Designing a minibinder against an SCP2 domain-containing protein

Target, an SCP2 domain-containing protein: MSSLEKLVKAKSILEKELSIQVKNLNFEPKLARIHIILRDNIQIFVRYNNYEEYSYNIIFSKKELDRCRFDNYDDKWEVESKTHHFHPRSEQEGFSSLMIGDPEIDIPNLCKLIKSGALLNKEYRFKIK

Starting minibinder, 63 residues: RLEEVLAALDEQERAQAFDIMAKNGGPANFLAALEGSKNAKKLSYDDQVTIGFLRKRVRQVLQ

Predicted structure:
């Protein structure tokens, strides 16, 4: 599945699942991304490229490390999910992630995590087996 | 150096590079960020992710 195809699928799910929360959604496939601003000014960047690489970056404020991120762009971290990493709020280190890079699996889960407020918790971790 | 970097990127990646250059101090700062220079101006958290992916693509050119 190409970058564009993944972004189109992701956009559709984001619009459906976050419709109440979204203030602005910028669909920018030329930049391999979707940029969302939520009504509480949390920013979300969803990225897929043509190399099976992805990033979901949720930015809570401009304060140092006040974001969380899911990605597979480096393998610096030895975690059970291999190259799939979760960087919690205020944390530089990478931890196990439930994401796999498929928008039809990842984006519904991302939306649930956003709506529940789980990602606000600096101690939140995923159990991977 | 910039020309070699851009030649190693696809269309999306070049667009990402130009977007970063436009926002963050031009070609010199972009190249400094790719090389991991401590003197590069701080990028947004999202632009830092982009730099990480671009660095993977151009690693051989930078060596």
């Amino acid at each position: 599945m190409s970058s564009l195809e993944k972004l189109v699928k992701a956009k559709s799910i984001l619009e459906k699942e976050l419709s109440i929360q979204v203030k602005n959604l910028n669909f920018e496939p030329k930049l391999a991304r979707i940029h969302i601003i939520l009504r509480d000014n949390i920013q979300i960047f969803v990225r897929y490229n043509n190399y099976e690489e992805y990033s979901y970056n949720i930015i809570f404020s401009k304060k140092e490390l006040d974001r969380c991120r899911f990605d597979n762009y480096d393998d610096k971290w030895e975690v059970e999910s291999k190259t799939h990493h979760f960087h919690p709020r205020s944390e530089q280190e990478g931890f196990s992630s439930l994401m796999i890079g498929d928008p039809e699996i990842d984006i519904p889960n991302l939306c649930k995590l956003i709506k529940s407020g789980a990602l606000l918790n600096k101690e939140y971790r995923f159990k991977i087996k | 150096r910039l020309e070699e970097v851009l030649a190693a990127l696809d269309e999306q990646e070049r667009a990402q590079a130009f977007d970063i250059m436009a926002k963050n101090g031009g070609p010199a700062n972009f190249l400094a960020a790719l090389e991991g220079s401590k003197n590069a101006k701080k990028l947004s958290y999202d632009d830092q992710v982009t730099i990480g992916f671009l660095r993977k693509r151009v690693r051989q050119v930078l060596q």

The site combines target strands carrying R33, F45 and R47 with loops carrying P29 to A32, Y51, E53 and Y73. The binder's helix 2 lies mainly against the target's P29 loop, while helix 4 crosses the strands. All structures and binding effects described here are computed, not measured. Each design makes substitutions in the best binder so far, called the reference.

1. K42G is predicted to be neutral. The loop lysine forms a salt bridge with target E64, whereas glycine makes no lasting contact, so that bridge appears dispensable.

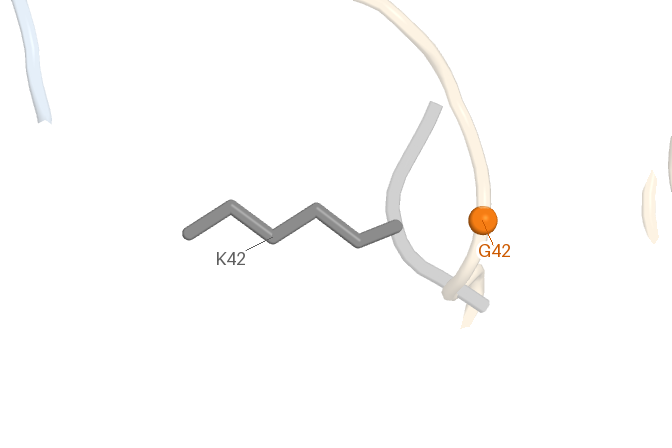
K42G, with the old binder overlaid on the new pose, old side chain gray and new residue orange; target residues, blue in close-ups, are too distant to appear. Dashes in these pictures mark polar contacts in a single prediction; the text follows the consensus of the predictions, so the two can differ.

2. E13M/T50W leaves predicted binding about the same. On helix 2, methionine rests against target Y51 as glutamate does. On helix 4, tryptophan trades threonine's hydrogen bond to target R47 for packing against target R47, Y48, N49 and S55. Salt bridges also appear elsewhere, without a net benefit.

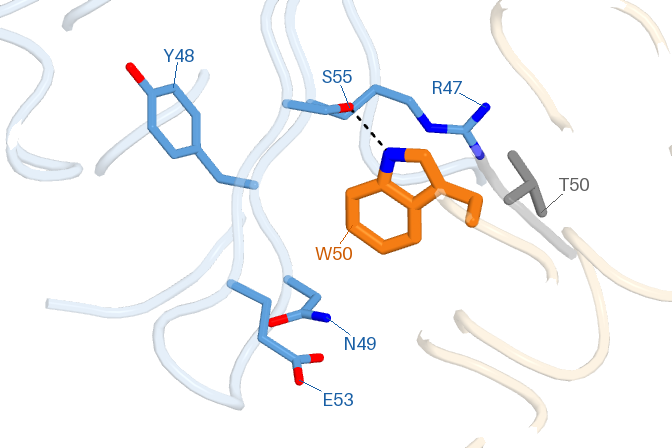
T50W with target R47, Y48, N49 and S55.

3. D46Q makes no appreciable difference in the model. This helix 4 position loses its salt bridges to target R33 and R47, but glutamine hydrogen-bonds to the latter and stays against target F45. The new bonds may offset the missing charge.

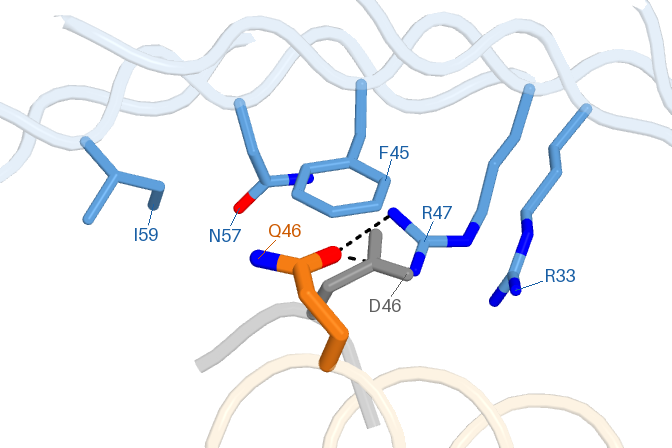
D46Q with target R33, F45 and R47.

4. Q12K is a predicted loss. On helix 2, lysine keeps glutamine's hydrogen bond to the target P29 backbone and its contact with target A32, but loses the bond to target S3. The binder's K42 bridge also goes. Glutamine's amide, which both donates and accepts hydrogen bonds, probably suits this spot better.

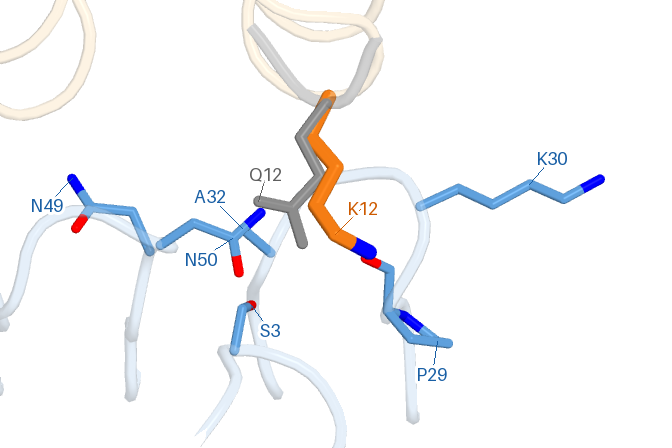
Q12K with target S3, P29 and A32.

5. D10L/Q12L is far less likely to bind, by the model. Leucine side chains cannot reproduce the hydrogen bonds from binder loop residue D10 to target Y51, or from binder Q12 to target S3 and P29. The binder cannot be placed reliably, so that explanation is tentative and neither substitution can be singled out.

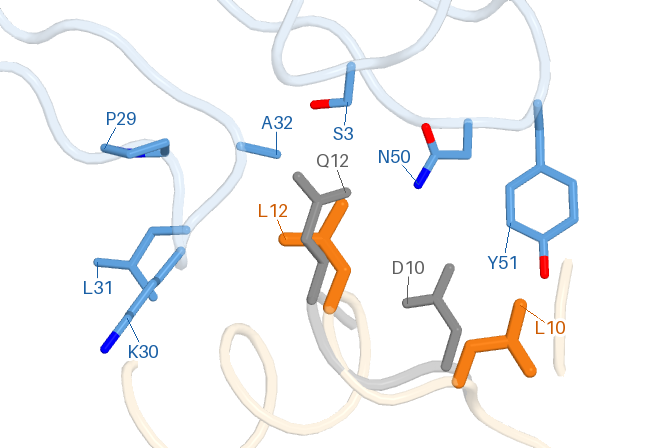
D10L/Q12L with target S3, P29, A32 and Y51.

6. D46W/T50R gives a large predicted loss. It replaces two helix 4 partners of target R47 with a bulky ring and a positive charge. No trustworthy pose emerges, although crowding and repulsion near target R33 and R47 are plausible causes.

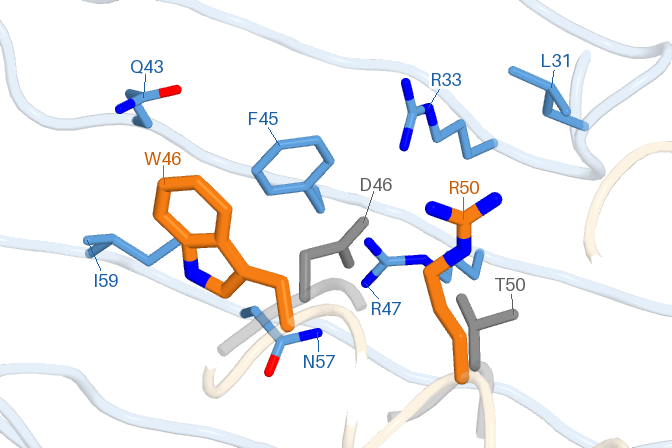
D46W/T50R with target R33, F45 and R47.

7. D19F/Y45V is about as likely to bind as the reference, by the model. Phenylalanine on helix 2 touches target L31, as aspartate does. Valine on helix 4 gives up tyrosine's contacts with target L65 and R67 and settles against target I59, suggesting that the ring is not essential.

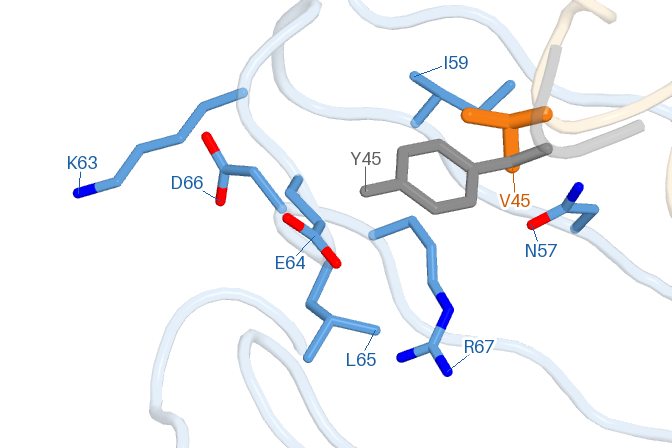
Y45V with target I59, L65 and R67.

8. D46T/K56A is a poorer predicted binder. Threonine exchanges aspartate's salt bridges for hydrogen bonds to target R47, much as glutamine does in design 3. Further along helix 4, alanine loses lysine's bridge to target E53 and its backbone hydrogen bond with target Y73, which it hardly reaches. Shortening residue 56 may be the cost, but threonine could also contribute.

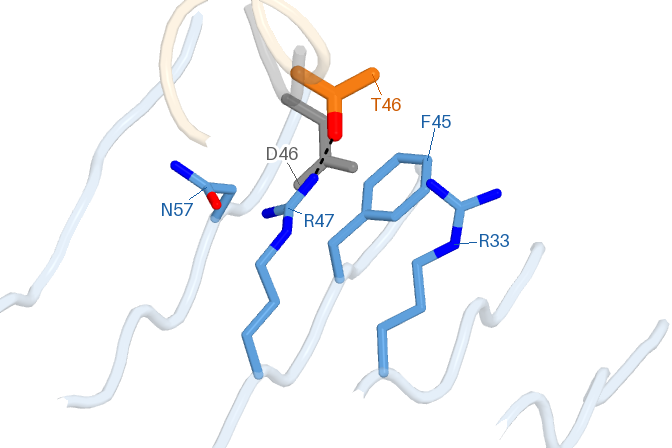
D46T with target R33, F45 and R47.

9. A15Y/G52V is neutral in the prediction. Both original residues only graze the target. Tyrosine on helix 2 now lies against target K30, and valine on helix 4 against target Y73, yet the added packing brings no evident advantage.

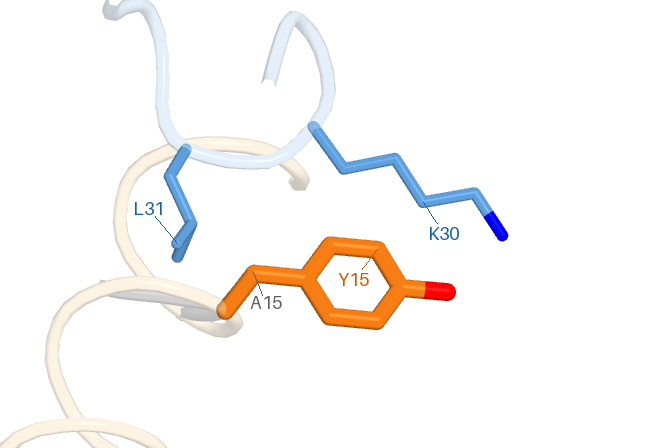
A15Y with target K30 and L31.

10. Y45F produces no clear predicted change. Removing the hydroxyl removes a hydrogen bond to the target L65 backbone. The ring still meets target L65 and R67 and adds target I59, while the residue's own backbone bonds to target N57, perhaps in compensation.

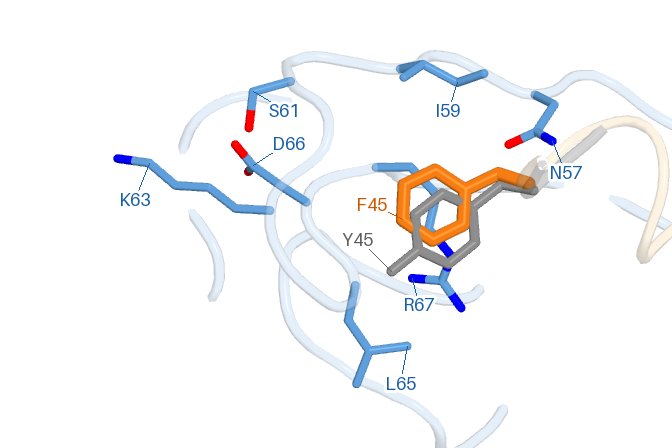
Y45F with target N57, I59, L65 and R67.

11. D19E/D46E is a predicted gain and replaces the starting design as the reference. Each acid grows by one methylene. Binder E19 leaves target L31 to form a salt bridge with target R33. Binder E46 gives up that arginine, keeps target R47 and F45, and hydrogen-bonds to target N57. Binder K23 also no longer sits close to the like-charged target R33. Giving each arginine its own acid may explain the gain, which belongs to the pair.

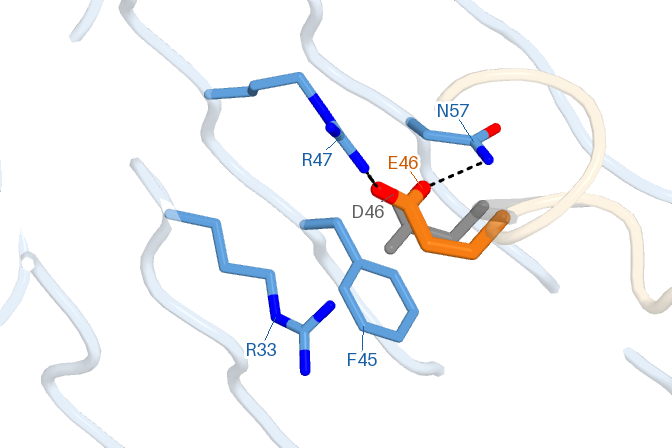
D46E with target R33, F45, R47 and N57.

12. V49E/R57H is predicted to be deleterious. On helix 4, glutamate replaces valine's packing against target R69 with hydrogen bonds to target S55 and N57 and contact with target Y73. Histidine stays against target Y51 but reduces arginine's salt bridge with target E53 to a hydrogen bond. Either partly burying an acid or losing that bridge could outweigh the new contacts.

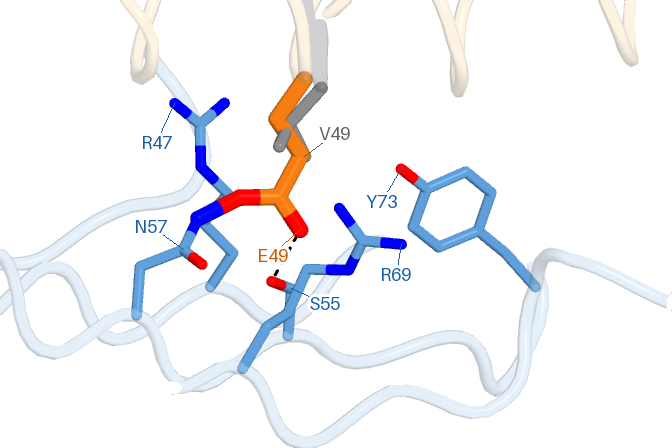
V49E with target S55, N57, R69 and Y73.

13. Q12L/T50E makes a much poorer predicted binder. Leucine touches target K30 instead of engaging target S3, P29 and A32, while glutamate turns threonine's hydrogen bond with target R47 into a salt bridge. Together with designs 4 and 5, this points toward the loss of binder Q12, though T50E may share responsibility.

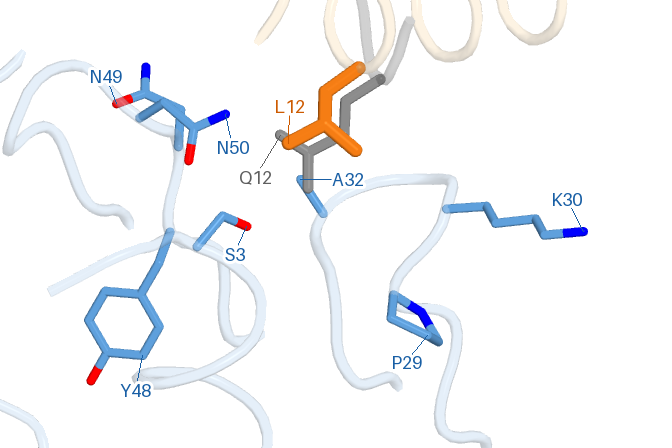
Q12L with target S3, P29, K30 and A32.

14. D10L/E19D is less likely to bind, by the model. Leucine packs against target Y51, which binder D10 only brushes in this reference. The shorter acid at 19 falls back from target R33 to L31, and binder K23 again lies near that arginine. This supports a role for the E19 bridge without isolating it.

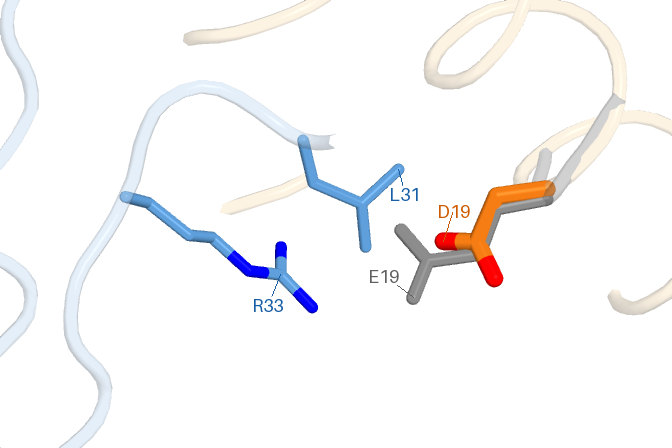
E19D with target L31 and R33.

15. Y45S is predicted to be beneficial and is carried forward. Tyrosine contacts target E64 and L65, whereas serine hydrogen-bonds to target N57 and sits against target I59. Binder E46 and V49 gain contacts with target R47, and the binder's K42 bridge returns. Since the valine and phenylalanine designs show no gain, a residue both small and polar may seat helix 4 better, although those designs use an earlier reference.

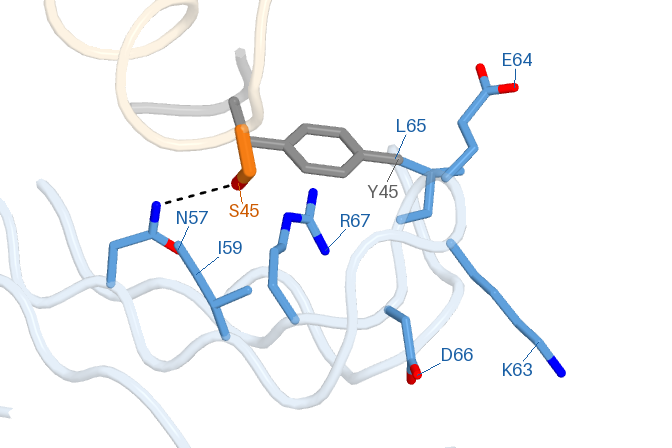
Y45S with target N57, I59, E64 and L65.

16. N24H/F53M yields a better predicted binder and becomes the reference. Position 24 on helix 2 has no persistent target contact before or after. On helix 4, methionine retains the ring's packing against target E53, Y54 and Y73 but drops target R47 and S55. A flexible side chain may fit more easily, but the contacts do not explain the gain or show which substitution supplies it.

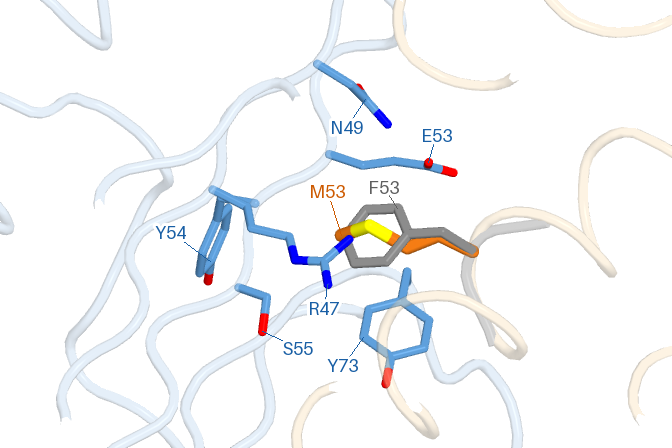
F53M with target R47, E53, Y54, S55 and Y73.

17. K56M has a neutral predicted effect, so lysine stays. Methionine loses the salt bridges to target E53 and D75 and the hydrogen bond to the target Y73 backbone, but still packs against that tyrosine. Set beside alanine in design 8, this suggests that reach matters more than charge here.

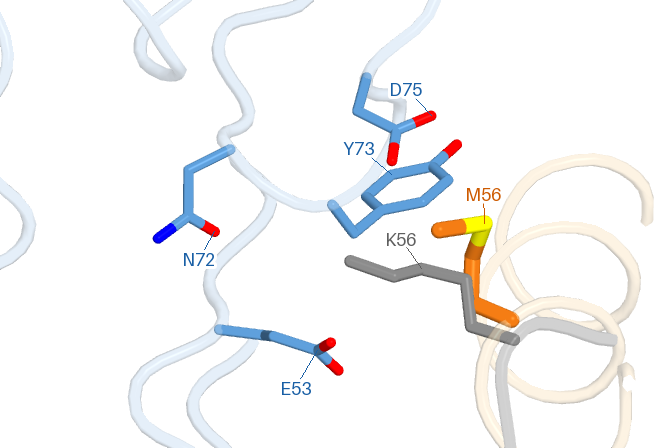
K56M with target E53, Y73 and D75.

The best overall is design 16, which carries D19E/N24H/Y45S/D46E/F53M. It is a far better predicted binder than the start, with a confidently modelled interface.

Final sequence: RLEEVLAALDEQERAQAFEIMAKHGGPANFLAALEGSKNAKKLSSEDQVTIGMLRKRVRQVLQ

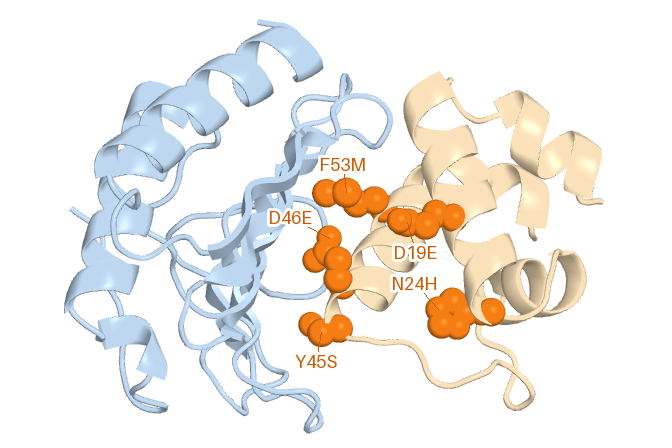
The final complex, with the target pale blue, the binder pale orange and side chains that differ from the start as orange spheres.

On binder helix 2, the predictions favor glutamine at 12, hydrogen-bonding to target S3 and the P29 backbone. They also favor glutamates at binder 19 and 46, tested together, to pair with target R33 and R47. On helix 4, they favor a small polar serine at 45 beside target N57 and I59. Methionine at 53, introduced with N24H, packs against target Y54 and Y73, and position 56 appears to need enough length to reach the latter. Binder Q16, V49, T50 and R57 supply further backbone bonding, packing, hydrogen bonding and charge pairing, respectively, though none is varied alone.

The predictions argue against lysine or leucine at binder 12 and against bulk at 46 combined with positive charge at 50. The pairs D46T/K56A, V49E/R57H and D10L/E19D are also disfavored. Designs that add packing at 15, 50 or 52 bring no predicted gain, so well-placed polar groups look more promising on this target than larger hydrophobic side chains.